An arginine near the C-terminus is the most distinctive residue of this site on the target, a DUF4351 domain-containing protein from Clostridium. The starting nanobody meets it three ways, with a salt bridge, an aromatic ring and a hydrogen bond to its backbone. All structures and binding outcomes here come from computation, and none was measured at the bench.

Target: MTDLGKSLIQEGIEKGKAEGIEEGKAELLIKQLMKKFKKVPNEYKEKIKTLPKETIELIAIDIFELNSVEELERYF

Starting nanobody: EVQLVESGGGLVQAGGSLGLSCSASGLSVSTYHNGWYRQAPGKQREFVARIYSDGSIYYADTVKGRFTISRDNAKNTVYLQMNSLKPEDTAVYYCSSYAPKLPVYWGQGTLVTVSS

Modelled complex:
């Protein structure tokens, strides 16, 4: 539920939320990968931060089927 | 323009079989990682099967031994053969194509209903 359509100030707040949500998706994925695999190379963390949103979402769907962190190479 | 079109969905009795097709245009399936995913009502989309560009194949544990993914590069088509179907296989099935540094492409989905 959003505050869309209330005012120009509300529109600016909603844009900021959307941008923060996208950055948060990468950070959430990295946390989930660290929880599953215990170690995620910093190189992979940096690559994930640069992935398109749709790719981050695809990895999140696939995460339960990944057997090793090295399988992330297929997304880079 | 990239387009993925699924076909082959329908109503089938438990224990039956159904073959799905995903025809691609605007990309070559041979150079992409191709996958099948499914979404049952009220659930999140989940992984079913994947064939990578190098030919490696992976299945979700819940379909292993019953489903077979394959690819025909000449027809630019990816297939999912589903055998020994169960009511819990009921879902909209989506194909996807992905390669690094490129967008993820999704089809529109095809409904599979497995009745008991």
């Amino acid at each position: 539920m959003t505050d869309l359509g209330k005012s120009l100030i509300q529109e600016g707040i909603e844009k900021g939320k959307a941008e923060g949500i996208e950055e948060g998706k990468a950070e959430l994925l990295i946390k989930q990968l660290m929880k599953k695999f215990k170690k995620v190379p910093n190189e992979y963390k940096e690559k994930i931060k640069t992935l398109p949103k749709e790719t981050i979402e695809l990895i999140a769907i696939d995460i339960f089927e990944l057997n090793s962190v090295e399988e992330l190479e297929r997304y880079f | 323009e990239v387009q993925l079109v699924e076909s082959g969905g329908g109503l089938v009795q438990a224990g039956g079989s159904l073959g799905l097709s995903c025809s691609a245009s605007g990309l070559s399936v041979s150079t992409y990682h191709n996958g099948w995913y499914r979404q049952a009502p009220g659930k999140q989309r989940e992984f079913v099967a994947r064939i990578y560009s190098d030919g490696s194949i992976y299945y979700a544990d819940t379909v292993k031994g019953r489903f077979t993914i394959s690819r025909d590069n000449a027809k630019n088509t990816v297939y999912l053969q589903m055998n020994s179907l169960k009511p819990e296989d009921t879902a909209v099935y989506y194909c996807s194509s992905y390669a690094p540094k490129l967008p993820v492409y999704w089809g529109q989905g095809t409904l599979v209903t497995v009745s008991s």

Numbering runs sequentially along each chain rather than by an antibody scheme, and residues belong to the binder unless marked as the target's. The arginine is target R74, contacted by H33, Y52 and D54. Nearby, Y37, Y98, V104 and W106 gather around target L58, while R50 pairs with target D62.

## Mutant 1: positions 31, 102 and 103

The edits are T31→D in CDR1, with L102→S and P103→G in CDR3. L102 only grazes target T55, and the other two have no lasting contact. The mutant scores far above the starting design and becomes the incumbent, the design that subsequent edits build on.

None of the new residues holds a contact, so the interface doesn't explain the gain. Perhaps a more flexible, less greasy CDR3 settles more easily, but no single edit can be credited.

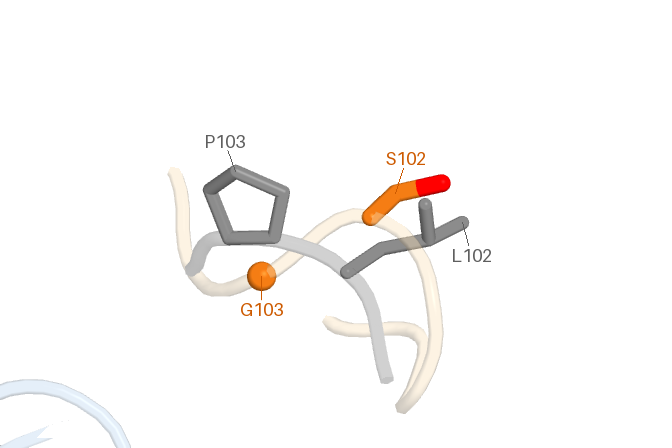
L102→S and P103→G, with old side chains gray and new ones orange; target residues, blue in close-ups, are too distant to appear here. Here and below, any dashes link polar atoms that lie close in one sampled model; the text follows the consensus of the predictions, so the two can differ.

## Mutant 2: positions 52, 56, 59 and 98

This one combines Y52→D, S56→V and Y59→K in CDR2 with Y98→S in CDR3. Y52 rests against target R74, while S56 and Y59 brush target R74 and E65, respectively. Y98 lies against target T55, L58 and Y75 and hydrogen-bonds to that tyrosine's backbone.

Predicted affinity decreases sharply, and no reliable binding arrangement emerges. Removing two interface rings is a plausible cause. The incumbent stays.

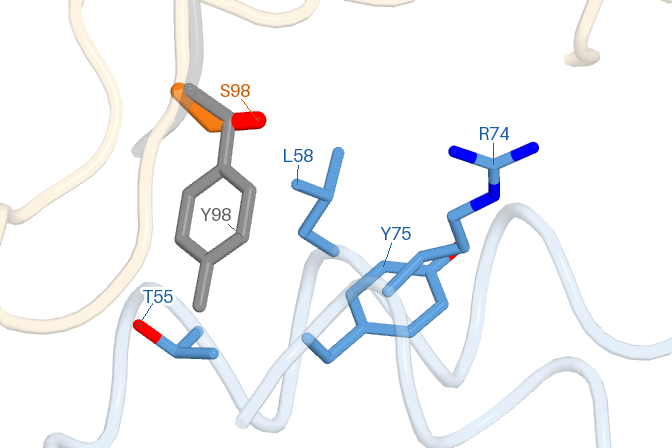
Y98→S, overlaid on the incumbent's pose, with target T55, L58, R74 and Y75.

## Mutant 3: position 52

Y52→F removes only the hydroxyl from the ring lying against target R74. The mutant is predicted to bind worse and is dropped. Phenylalanine still rests on the same arginine, so the contacts offer no clear explanation, though the hydroxyl may suit these polar surroundings.

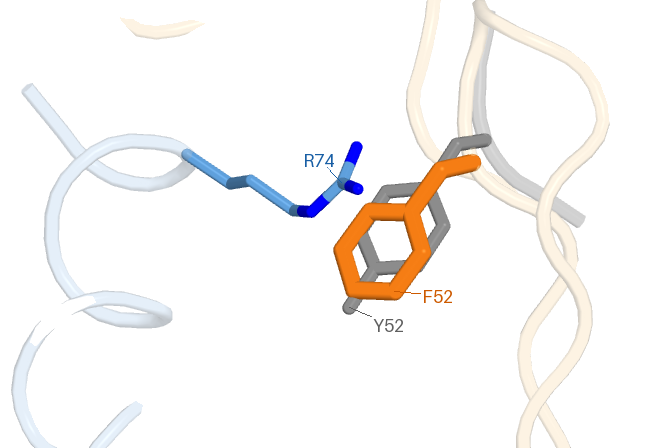
Y52→F beside target R74.

## Mutant 4: position 104

V104→H changes a CDR3 valine that sits against target E54 and L58. By the model, this mutant is far less likely to bind, so valine stays. The complex can't be placed with confidence. A larger, more polar ring probably fits poorly against the target's leucine.

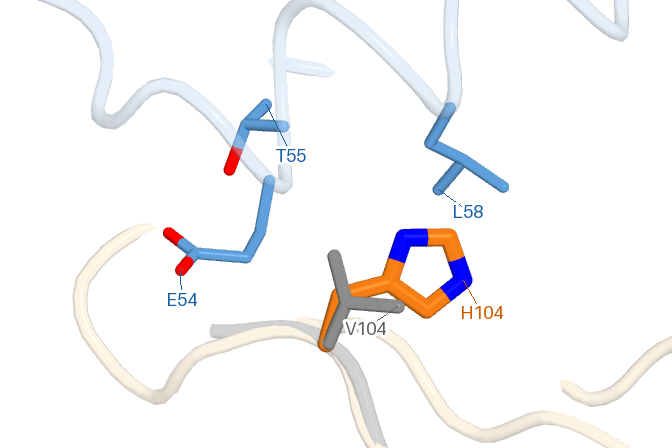
V104→H, overlaid on the incumbent's pose, with target E54, T55 and L58.

## Mutant 5: positions 54, 58, 59 and 104

Here D54→P, Y58→V and Y59→K come with V104→A. D54 forms the salt bridge to target R74, the tyrosines skim target N67 and E65, and V104 leans on target E54 and L58.

The mutant scores far below the incumbent and yields no trustworthy complex. Proline removes a charge and constrains CDR2, while alanine covers less of the target's helix. Either could account for the loss.

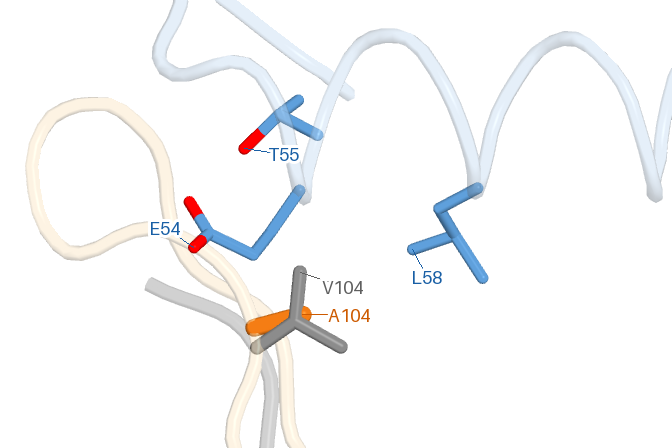
V104→A near target E54, T55 and L58.

## Mutant 6: positions 56, 58 and 100

S56→T and Y58→F alter residues at the fringe of target R74 and N67. P100→V replaces a CDR3 proline nestled against target Y75 and F76.

The combination is predicted to bind much worse and is discarded. Its contacts are too uncertain to read. I suspect the proline, which both shapes the loop and fits well against aromatic rings, but that edit isn't isolated.

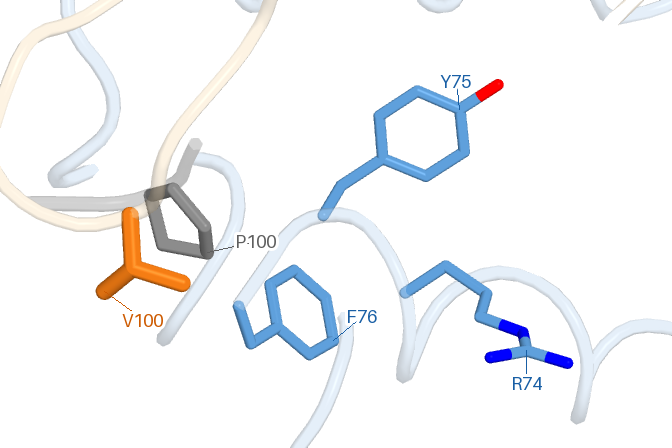
P100→V, overlaid on the incumbent's pose, with target R74, Y75 and F76.

## Mutant 7: positions 57, 58, 98 and 103

The edits are I57→T, Y58→D, Y98→F and G103→P. I57 and G103 have no regular partner, and Y58 grazes target N67. Y98 touches target T55, L58 and Y75, with a hydrogen bond to the backbone of the last. Predicted affinity decreases greatly, and the incumbent stands.

D58 now sits near a like charge, target E71. F98 keeps target L58 and Y75 but loses the hydrogen bond, while T57 and P103 make no lasting contact. Elsewhere, H33 and D54 lose their bonds to target R74, and P100 leaves target Y75. Repulsion, the missing hydroxyl or a stiffer CDR3 could each unsettle the interface.

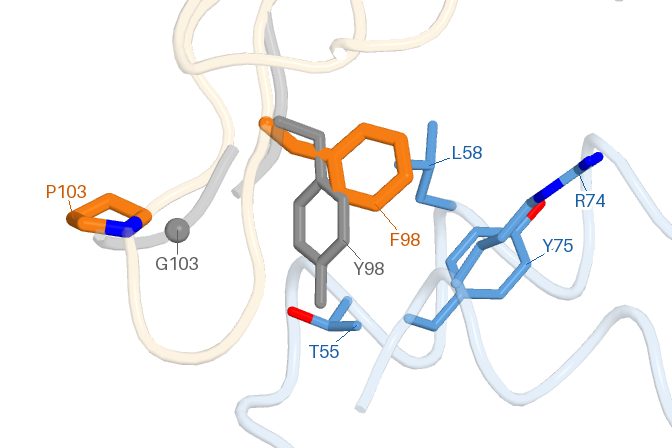
Y98→F and G103→P with target T55, L58, R74 and Y75.

## Mutant 8: positions 33, 52, 98 and 101

H33→W, Y52→F, Y98→I and K101→R span all three CDRs. H33 bonds to the backbone of target R74, and Y52 rests on that residue. Y98 contacts target T55, L58 and Y75, while K101 has no stable partner. This mutant is predicted to bind better and takes over as incumbent.

W33 lies across target R74 and Y75, F52 stays on the arginine, and I98 touches target L58. R101 rests on the target's terminal F76 and bonds to its backbone. R50 gains a hydrogen bond to target Y75, and the P100 backbone gains one to target T55. In exchange, Y37 loses its packing against target D62, and P100 its packing against target F76.

Broader coverage of the target's C-terminal end probably helps. Y52→F was unfavorable alone, so it may simply be carried by the others.

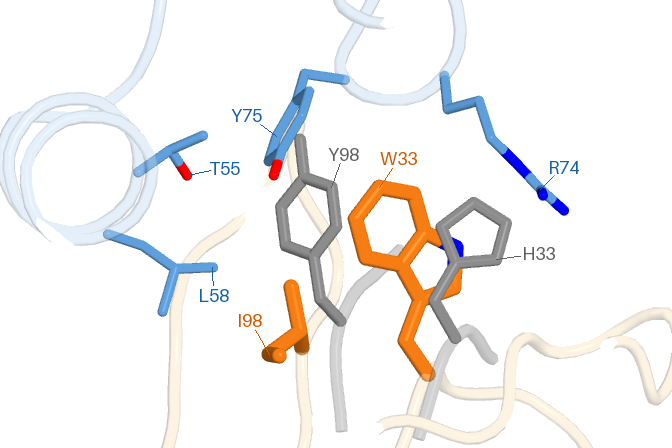
Y98→I and H33→W with target T55, L58, R74 and Y75.

## Mutant 9: lysine at 56

S56→K replaces a serine that, in the new incumbent, hydrogen-bonds to target R74. The two designs score about level, and serine is kept. Lysine hardly touches the arginine, but Y58 picks up contact with target E65, which may offset the lost bond.

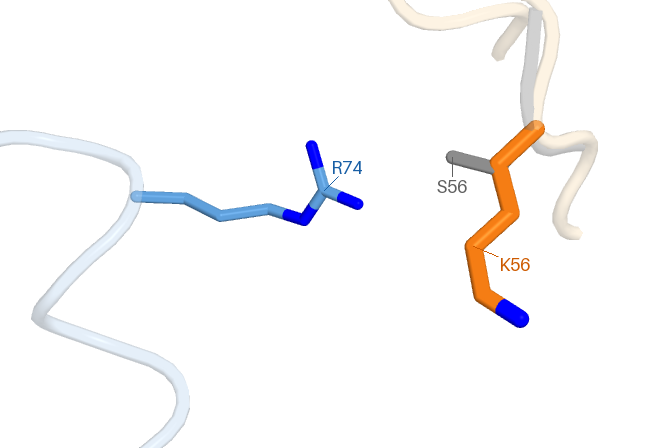
S56→K beside target R74.

## Mutant 10: positions 50, 52 and 102

This mutant carries R50→H, F52→E and S102→I. R50 makes a salt bridge with target D62 and a hydrogen bond with target Y75. F52 covers target R74, and S102 just reaches target P52.

The model rates it much less likely to bind and finds no dependable placement, so the edits are dropped. Histidine is shorter than arginine and mostly neutral, so it probably can't serve both partners. Losing the ring at 52 may add to the cost.

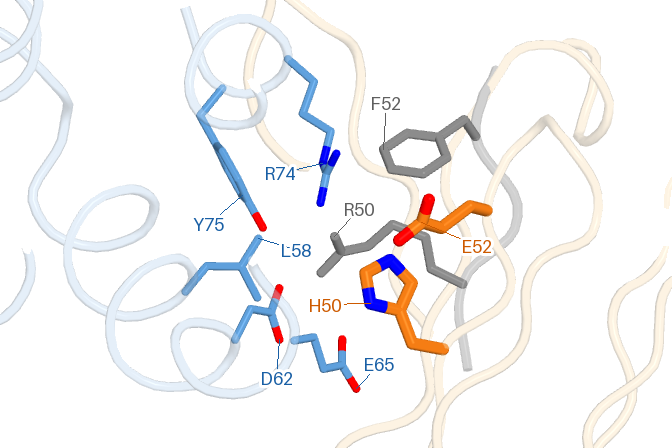
R50→H and F52→E with target L58, D62, E65, R74 and Y75.

## Mutant 11: position 101

R101→G removes the side chain that lies along target F76 and bonds to its backbone. The result is a large decrease in predicted affinity, with no convincing complex, and R101 stays. This single edit suggests that the hold on the target's terminus matters, although glycine may also loosen the loop.

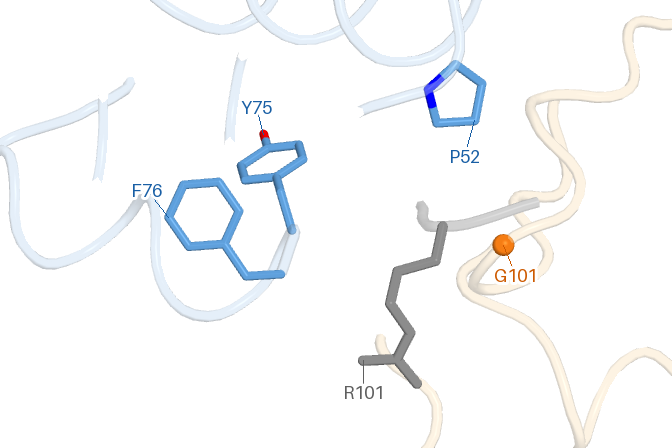
R101→G, overlaid on the incumbent's pose, with target P52, Y75 and F76.

## Mutant 12: position 33

W33→H restores the original residue where tryptophan now spans target R74 and Y75. It scores far below the incumbent, and its binding geometry is unresolved. Histidine served in earlier designs, so the reworked interface seems to depend on the larger ring, perhaps because position 98 no longer contacts target Y75.

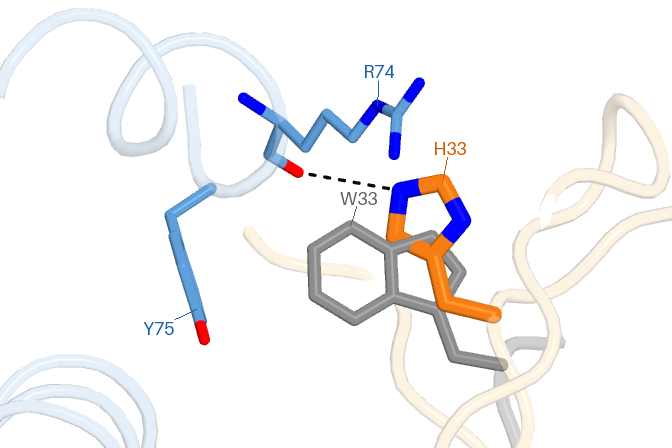
W33→H beside target R74 and Y75.

## Mutant 13: asparagine at 56

S56→N puts an amide in place of the serine bonded to target R74. Predicted affinity is essentially unchanged, and the edit isn't adopted. Asparagine only brushes the arginine, and R50 loses its hydrogen bond to target Y75. Neither bond appears to contribute much.

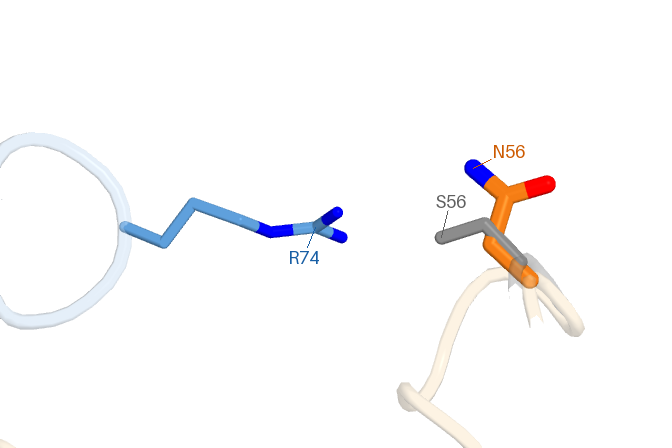
S56→N beside target R74.

## Mutant 14: position 54

D54→S swaps the CDR2 aspartate paired with target R74 for a small neutral residue. This mutant is predicted to bind far worse, so aspartate remains. There is no reliable structure to inspect, but the likely reason is that a hydroxyl can't replace the negative charge facing the arginine.

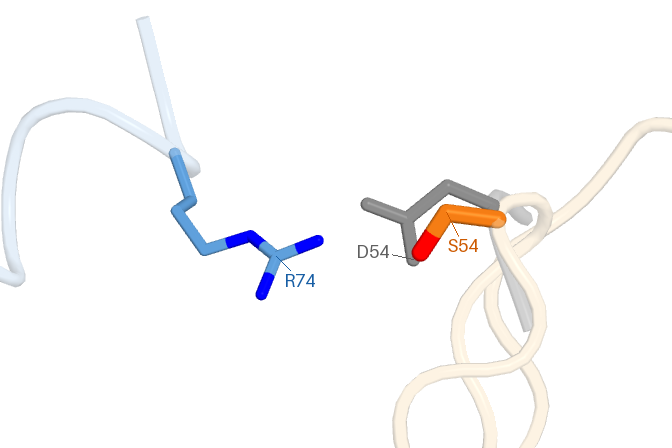
D54→S, overlaid on the incumbent's pose, with target R74.

## Mutant 15: phenylalanine at 56

S56→F exchanges the serine bonded to target R74 for an aromatic ring. By the model, the mutant is less likely to bind, and it is set aside. The ring makes only glancing contact with the arginine. Since lysine and asparagine give up the same bond without penalty, the trouble is probably hydrophobic bulk at a polar edge.

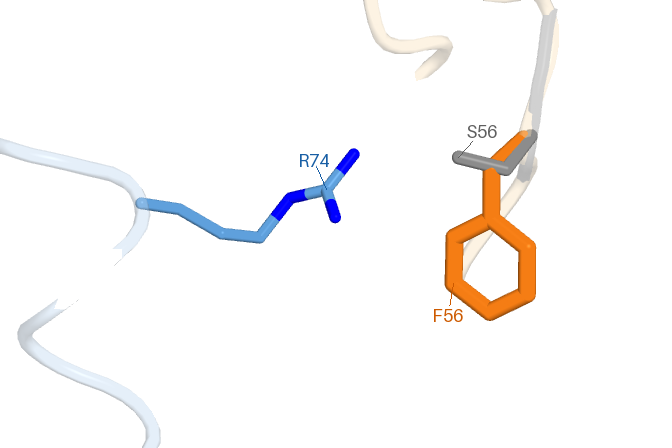
S56→F beside target R74, with the incumbent overlaid on the mutant's pose.

## Mutant 16: positions 58, 100 and 104

The edits are Y58→F, P100→Y and V104→I. Y58 lightly touches target R74. P100 rests on target Y75 and bonds through its backbone to target T55, while V104 meets target E54 and L58.

Predicted affinity decreases steeply, no clear binding mode remains, and nothing is kept. Both CDR3 edits add bulk where space may be tight. As in mutant 6, losing P100 is a suspect, but other edits accompany it.

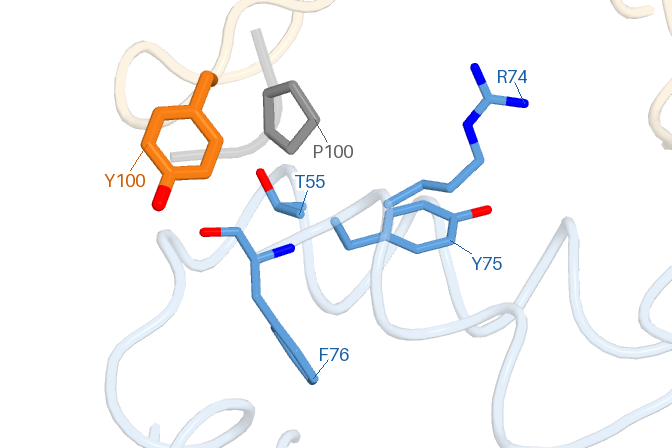
P100→Y, overlaid on the incumbent's pose, with target T55, R74, Y75 and F76.

## Mutant 17: position 58

Y58→K replaces the CDR2 tyrosine that only skims target R74. The mutant scores above the incumbent and replaces it.

K58 forms a salt bridge with target E71, lies along target E65 and hydrogen-bonds to that residue's backbone. A long, positive side chain appears to suit this acidic patch, consistent with the like-charge pairing that aspartate produced in mutant 7.

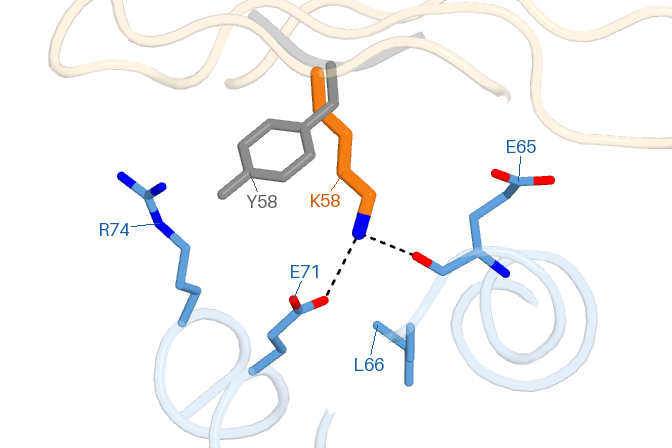
Y58→K with target E65, L66, E71 and R74.

## Mutant 18: positions 33, 52, 58 and 101

W33→H, F52→Y and R101→K restore starting residues, while K58→D reverses a charge. W33 covers target R74 and Y75, and F52 also meets the arginine. K58 engages target E65 and E71, and R101 holds target F76.

The mutant is predicted to bind much worse, lacks a credible docked structure and is rejected. W33→H was already costly alone, and an aspartate facing two glutamates probably compounds that.

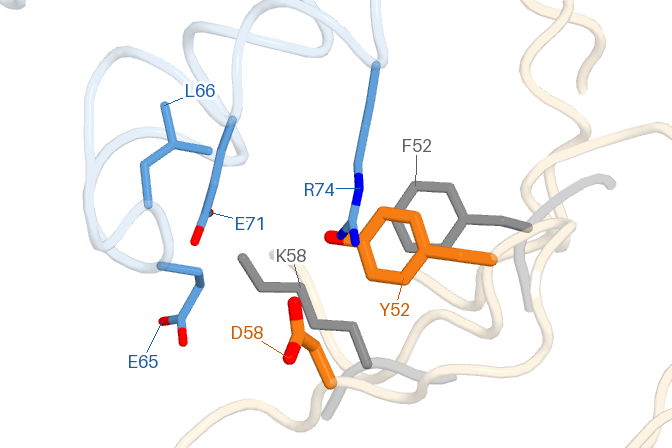
K58→D and F52→Y with target E65, L66, E71 and R74.

## Mutant 19: position 102

S102→Y enlarges a CDR3 residue that scarcely reaches target P52. The model finds the mutant about as likely to bind as the incumbent, so serine stays. Tyrosine makes the same faint contact, suggesting that this position lies largely outside the interface.

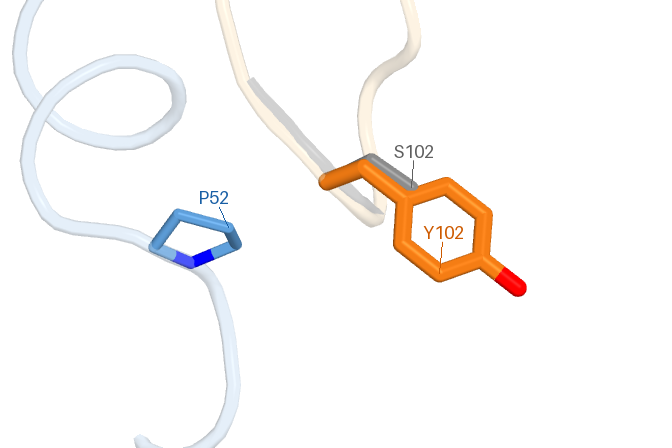
S102→Y near target P52.

## What this target wants

The best design is mutant 17, which scores far above the start. It carries T31→D, H33→W, Y52→F, Y58→K, Y98→I, K101→R, L102→S and P103→G.

Final sequence: EVQLVESGGGLVQAGGSLGLSCSASGLSVSDYWNGWYRQAPGKQREFVARIFSDGSIKYADTVKGRFTISRDNAKNTVYLQMNSLKPEDTAVYYCSSIAPRSGVYWGQGTLVTVSS

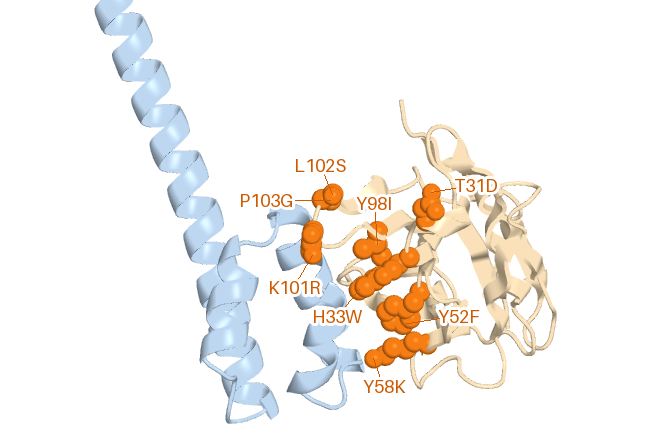
The final complex, with the target pale blue, the binder pale orange and side chains that differ from the start shown as orange spheres.

The predictions favor a binder that surrounds target R74, Y75 and F76. Single edits give the clearest support to a large aromatic at 33, a negative charge at 54 and a long side chain such as arginine at 101. Every incumbent also keeps a ring at 52 and proline at 100.

The target's acidic residues are best met with positive charge: K58 for target E71 and E65 and, on less direct evidence, R50 for target D62. Around target L58, the favored arrangement is hydrophobic, with I98 and a compact V104 beside framework Y37 and W106.

Position 56 accepts several polar residues, and 102 takes serine or tyrosine. The predictions argue against phenylalanine at 56, histidine at 104, probably an acid at 58, and above all trimming W33, D54 or R101.